The binder covers a patch of helix and loop on an IraD/Gp25-like domain-containing protein from Eubacteriales. The patch mixes aromatic and other greasy side chains with charged and polar ones. The binder is a nanobody, numbered sequentially along its chain rather than by an antibody scheme. All structures and binding outcomes here come from computation, not measurement.

Target sequence: MLDVDVTVSDSRFKEHEANTLKQNIIFFCTTPKGSLPQMRGYGLDFTILDEPFSTLRMKATVDIISGVRDYYGVQINDIKVTADENGKTKIKIII

Starting nanobody: EVQLVESGGGVVQPGGSLRLSCVASRITFPIFIMAWYRQTPGNQRDWLATIPYGGKTDYADSVKGRFTVSRDNAKNTVYLQMNSLRPEDTALYYCRDNGRGYWGQGTLVTVSS

Structure prediction before any mutation:
């Protein structure tokens, strides 16, 4: 459904920390908000996937930036939300 | 490699209060998502509260309104303030680094008259 690619280029992270953060951010982006009873606000609002792409891009960008900051204390350096030839949403995150 | 050490457990009367601490060491970066659990003999660990780095907390219904989780990111420390304690709160209390999957050794809380 979503294709999420995370690159951690911040040299402050040791290798295992960077891998852990990458996996957690991918999990955040692929987890429907509300699906984890122990963290109700965790994840992405998947209803935005039914929106026109321009709205989807804006809402996903805001949700991911705020969620990654709120849950992991990390500021995203760059985020790009695009659609491929088949209309599949692709999210590229650089930390 | 993360090491979690809980403290602050003890014996308290019903209606009393205790504050538990969980200090994380062997970390070069902040702890991400931390949680508190408790365990009684013969039972699985029960989730109590979750606190991510940014402080948006979630609680189990059984402790909501009585327990408060907080964190001091500069000290790599998470706290559990327990108020209006009941005998059924008697348990071994654990913190967990949910981001890295590590558990502490636990601190015992006994609520008894």
């Amino acid at each position: 459904m979503l294709d999420v690619d995370v690159t951690v280029s911040d040299s402050r992270f040791k290798e295992h920390e960077a891998n852990t953060l990458k996996q957690n951010i991918i999990f955040f982006c692929t987890t429907p908000k509300g699906s984890l009873p122990q963290m109700r606000g965790y994840g992405l609002d998947f209803t935005i996937l039914d929106e026109p792409f321009s709205t989807l891009r804006m809402k996903a960008t805001v949700d991911i930036i705020s969620g990654v900051r709120d849950y992991y204390g990390v500021q995203i350096n760059d985020i790009k939300v695009t659609a491929d030839e088949n209309g599949k949403t692709k999210i590229k995150i650089i930390i | 490699e993360v090491q979690l050490v809980e403290s602050g457990g003890g014996v308290v009367q019903p209606g009393g209060s205790l504050r538990l601490s969980c200090v994380a060491s062997r970390i070069t970066f902040p702890i991400f998502i931390m949680a508190w659990y408790r365990q009684t003999p013969g039972n699985q660990r029960d989730w109590l509260a979750t606190i991510p780095y940014g402080g948006k907390t979630d609680y189990a219904d059984s402790v909501k309104g009585r327990f408060t989780v907080s964190r001091d990111n500069a000290k790599n420390t998470v706290y559990l303030q327990m108020n209006s304690l009941r005998p059924e709160d008697t348990a071994l209390y654990y913190c967990r680094d949910n981001g890295r999957g590590y558990w502490g050794q636990g601190t015992l809380v006994t609520v008894s008259s």

The nanobody's first binding loop, CDR1, lies against target R12, F13, E17 and L21 and reaches M39, Y71 and Y72. CDR2 follows the target's D70 to G73 stretch, making backbone hydrogen bonds, and also meets Q38 and M39. Substitutions are always in the binder, and each trial builds on the current lead, the best design so far.

If we introduce F29Y and I33G, should we expect the binder to improve? No, expect a decline. In CDR1, F29 rests against target R12 and F13, while I33 sits among M39, Y71 and Y72. The variant cannot be placed reliably, so its contacts are unknown. Glycine probably leaves a hole in that greasy cluster, though the pair does not separate the two effects.

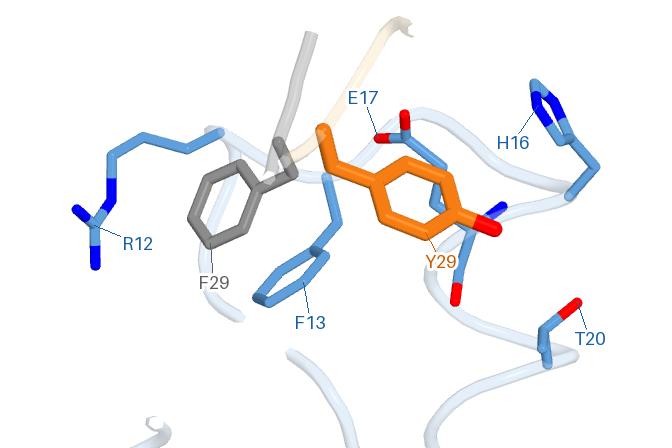
F29Y, overlaid on the earlier design's pose near target R12, F13 and E17, with the old side chain gray, the new one orange and target residues blue. These views use one predicted model apiece and draw its polar contacts as dashes; the text goes by what most predictions agree on, which may be fewer bonds.

Compared with the current lead, does the version with D58L and G99F bind better? No, predicted binding declines. D58 in CDR2 touches target Q38 and M39, and G99 in CDR3 only grazes T20 and N24. No dependable binding arrangement emerges. Leucine may suit the polar Q38 poorly, or phenylalanine may crowd the target helix.

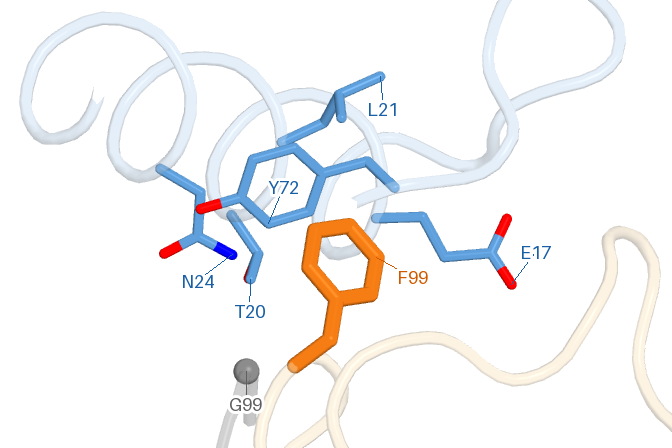
G99F beside target T20, L21 and N24.

Is P52I favourable or unfavourable for binding? Favourable, by prediction. Proline at this CDR2 position touches only target Y71, whereas isoleucine reaches both D70 and Y71. Elsewhere, binder T28 and F29 gain contacts with E17, and D58 loses M39. The branched side chain plausibly fills the space better, and removing proline may let the loop settle. P52I joins the current lead.

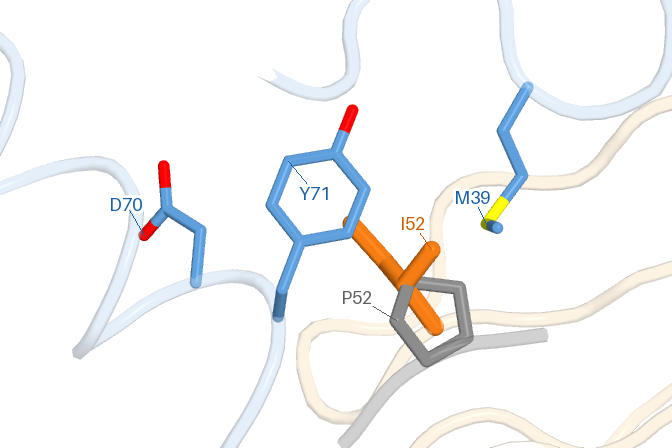
P52I with target M39, D70 and Y71.

Would F32I with D58E compromise the binder's hold? Yes, the predicted hold is much weaker. F32 in CDR1 lies against target L21 and Y72, while D58 now just brushes Q38, M39 and R40. The variant's position is uncertain. Losing a flat ring against that hydrophobic pair is a reasonable suspect, but the longer glutamate could contribute.

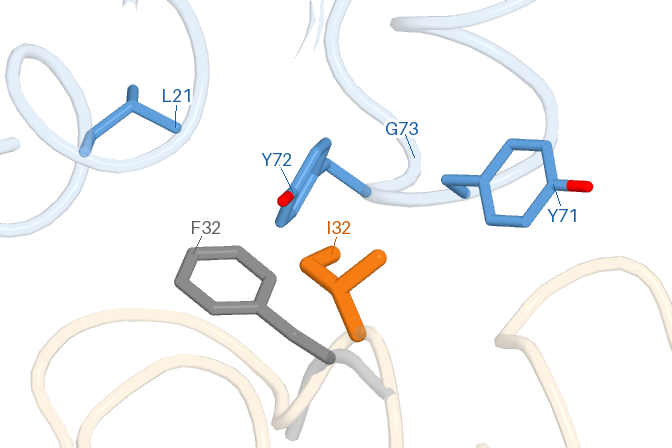
F32I, overlaid on the earlier design's pose near target L21, Y71 and Y72.

Is Y53Q an upgrade over the current lead? No, it is a large predicted downgrade. Y53 in CDR2 makes a backbone hydrogen bond with target Y71 and nestles against Y71, Y72 and G73. Glutamine could make the same backbone bond, yet the variant finds no convincing fit. This suggests that the tyrosine side chain itself matters.

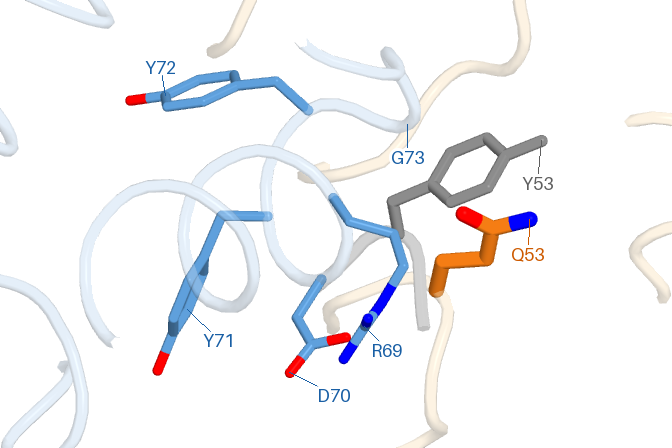
Y53Q beside target Y71, Y72 and G73.

Does T28S with Y53F help or hurt? It hurts badly in the prediction. T28 in CDR1 touches target E17 and hydrogen-bonds to it, including through its backbone, while Y53 lies along Y71 to G73. The substitutions remove only a methyl and a hydroxyl, yet the binder's placement becomes unreliable. The known contacts do not explain so large a drop.

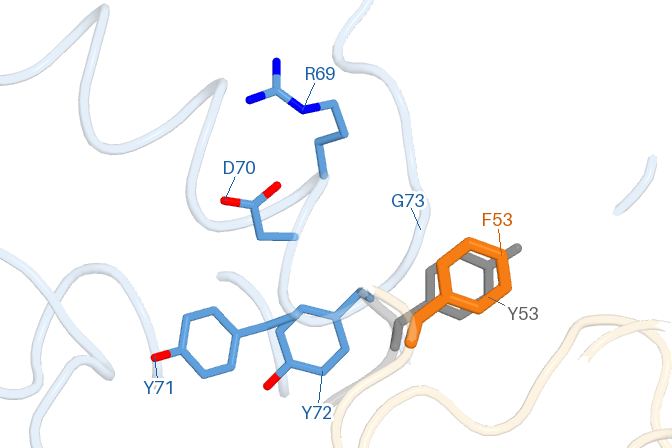
Y53F, overlaid on the earlier design's pose near target Y71, Y72 and G73.

If we introduce T28Y and Y53K, should we expect an improvement? No, expect a steep decline. The small threonine beside target E17 becomes a bulky ring, and the ring beside Y72 becomes a flexible, charged chain. No trustworthy complex results. Either could be responsible, although Y53Q already shows that position 53 is sensitive.

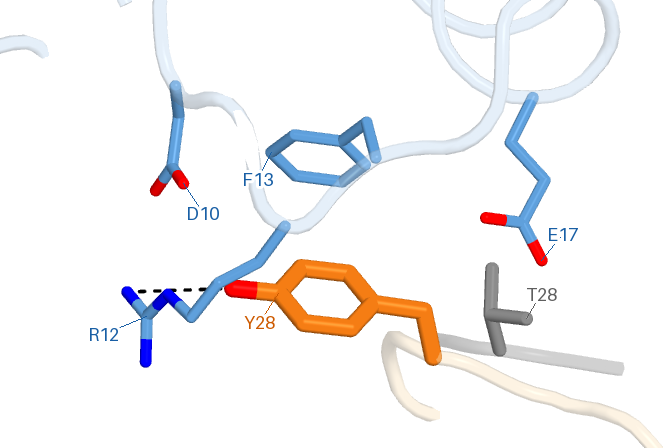
T28Y near target R12, F13 and E17.

Does the I33L version bind better than the current lead? No, predicted binding falls sharply. I33 is surrounded by target M39, Y42, Y71 and Y72, and the leucine variant has no well-defined seat. The two residues are equally large and similarly greasy but branch at different carbons, so this site appears to select for shape.

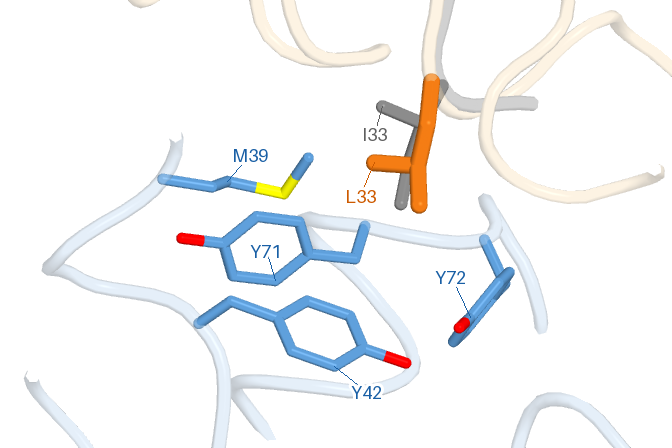
I33L among target M39, Y42, Y71 and Y72.

Is F29Y with G99A favourable or unfavourable? The prediction is favourable. F29 touches target F13 and E17, whereas Y29 leans toward R12 and F13. A99 keeps the backbone hydrogen bond to N24 that glycine makes in the current lead, and binder T28 loses its E17 contacts. Alanine may steady CDR3, but the contacts do not clearly account for the gain. Both substitutions carry forward, and the result points toward I33G as the liability in the first trial.

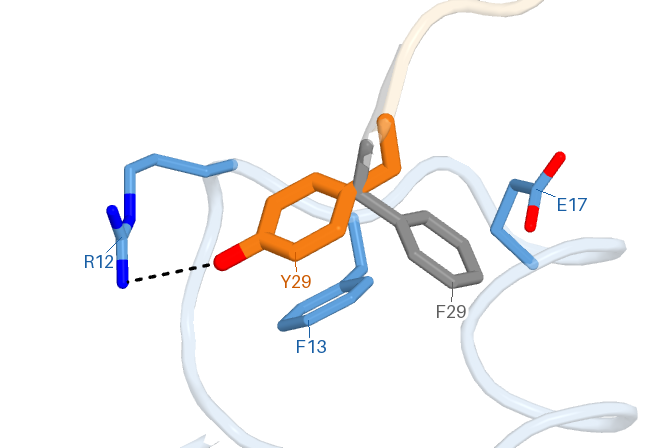
F29Y with target R12, F13 and E17.

Would I52T with D58N compromise the hold? Yes, probably severely, according to the model. I52 lies against target D70 and Y71, and D58 against Q38. The variant cannot be positioned with confidence. Threonine gives up hydrophobic surface next to Y71, while asparagine removes a negative charge near R40, and either loss could matter.

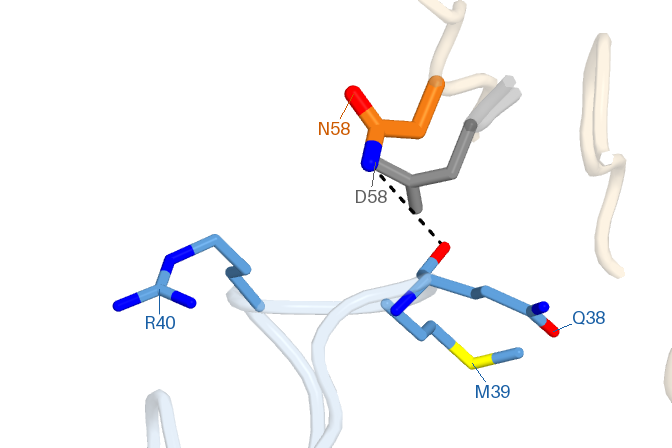
D58N near target Q38, M39 and R40.

Is F32Y with G54R an upgrade? Yes, it is a large predicted upgrade. In the current lead, F32 touches only target Y72. Y32 contacts E17, L21 and Y72 and hydrogen-bonds to E17, so its ring serves the greasy part of the site and its hydroxyl the charged edge. In CDR2, R54 keeps glycine's backbone bond with D70 and adds contact with R69 and D70, despite sharing R69's positive charge. Binder Y53 also gains side-on contact with Y71. Both substitutions are kept, and neither can be credited alone.

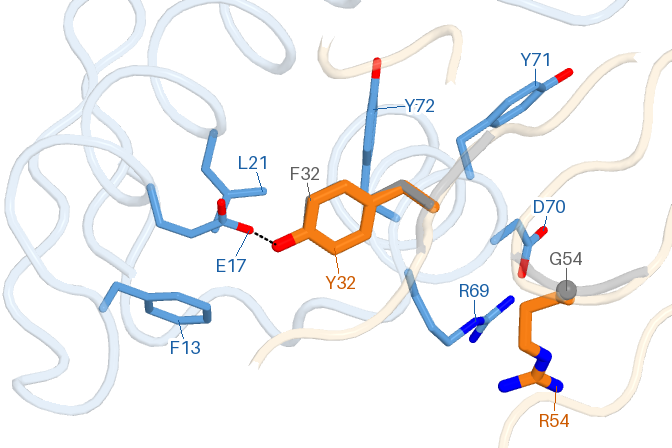
F32Y and G54R with target E17, L21, R69, D70 and Y72.

Does Y53V with A99Y help or hurt? It is predicted to hurt greatly. Y53 now makes backbone bonds with both target D70 and Y71 and covers Y71 to G73, while A99 bonds to N24. The variant's binding mode is unresolved. Valine probably covers too little of that surface, and tyrosine at 99 may be too bulky, as phenylalanine may have been.

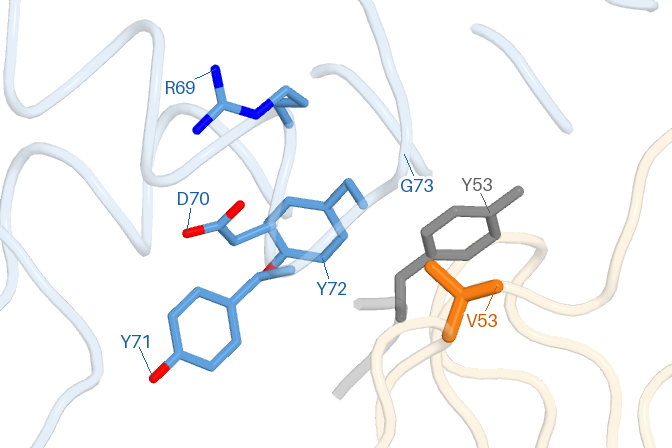
Y53V beside target D70, Y71, Y72 and G73.

If we introduce I52W, should we expect the binder to improve? No, expect a large decline. Isoleucine fits against target D70 and Y71, but with tryptophan no credible arrangement is found. The double ring probably overfills the space and may pry the neighbouring backbone hydrogen bonds apart.

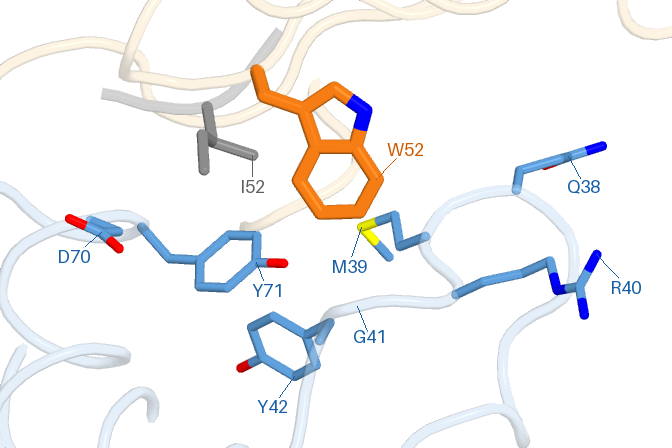
I52W near target M39, Y42, D70 and Y71.

Does the version with Y29T and I52V bind better than the current lead? No, predicted binding declines. In the current lead, Y29 hydrogen-bonds to the backbone of target R12 and K14 and touches F13 and E17. T29 keeps the F13 and E17 contacts but trades those bonds for one to E17. V52 retains Y71 and loses D70, while binder Y32 loses its E17 bond and L21 contact. Both new side chains seem too short to preserve the fit.

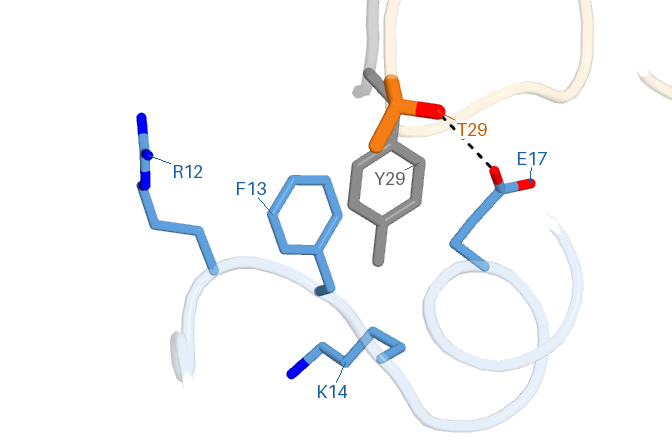
Y29T with target R12, F13, K14 and E17.

Is Y29I with R100G favourable or unfavourable? Strongly unfavourable, by prediction. Isoleucine has no hydroxyl to offer the backbone of target R12 and K14, and glycine removes the salt bridge between R100 in CDR3 and target E17. The new contacts cannot be established, but losing two polar anchors together could explain the drop.

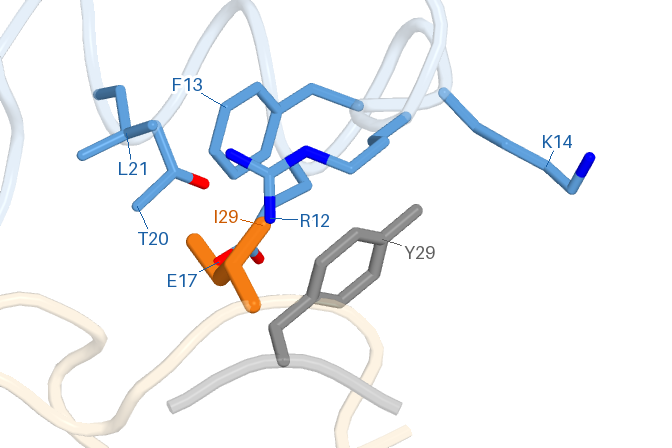
Y29I, overlaid on the earlier design's pose near target R12, F13, K14 and E17.

Would Y29K compromise the hold? Yes, the modelled hold weakens. Lysine still hydrogen-bonds to the target's R12 backbone and touches R12, F13 and E17, but it misses tyrosine's bond to K14. Binder Y32 again loses its E17 bond and L21 contact. A rigid ring at 29 may therefore help position the rest of CDR1.

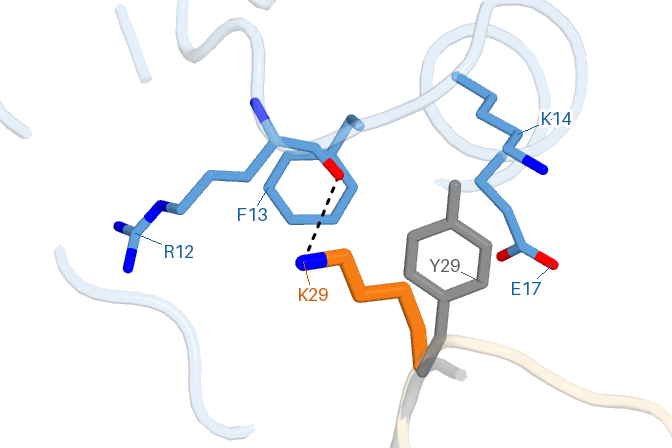
Y29K with target R12, F13, K14 and E17.

The best design overall carries F29Y, F32Y, P52I, G54R and G99A. It is predicted to bind far better than the starting nanobody, and its interface is modelled with confidence.

Final nanobody: EVQLVESGGGVVQPGGSLRLSCVASRITYPIYIMAWYRQTPGNQRDWLATIIYRGKTDYADSVKGRFTVSRDNAKNTVYLQMNSLRPEDTALYYCRDNARGYWGQGTLVTVSS

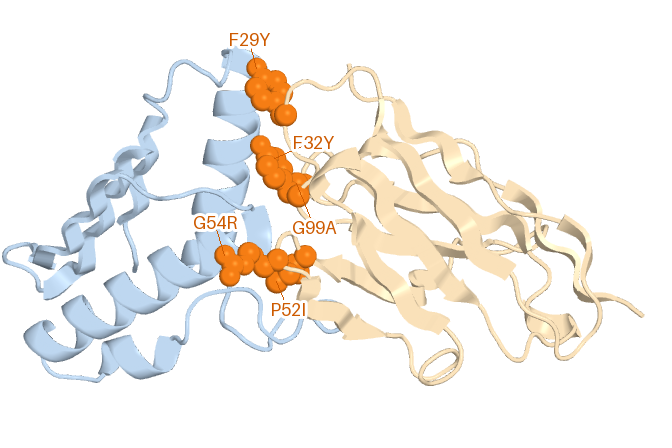
The final complex, with the target pale blue, the binder pale orange and the side chains that differ from the start as orange spheres.

Against this target, the predictions favour a closely fitted hydrophobic centre with polar anchors around it. The centre calls for isoleucine at binder position 33, among target M39, Y42, Y71 and Y72, and another at 52, against D70 and Y71. Tyrosine is preferred at 53, where it and residue 54 pair with the target's backbone.

Around the edge, the predictions favour tyrosine at 29 to reach the target's R12 and K14 backbone, and tyrosine at 32 to span E17, L21 and Y72. Arginine at 54 and alanine at 99 belong to the best design, though neither is tested alone. It also retains binder R100 for the salt bridge with E17, and Y37, W47, T50 and D58 around target Q38.

The clearest things to avoid, each predicted to weaken binding on its own, are leucine at 33, tryptophan at 52, glutamine at 53 and lysine at 29. Large rings at 99 and replacements of T28, D58 or R100 also appear only in poorer designs, but always beside another substitution, so those warnings are less certain.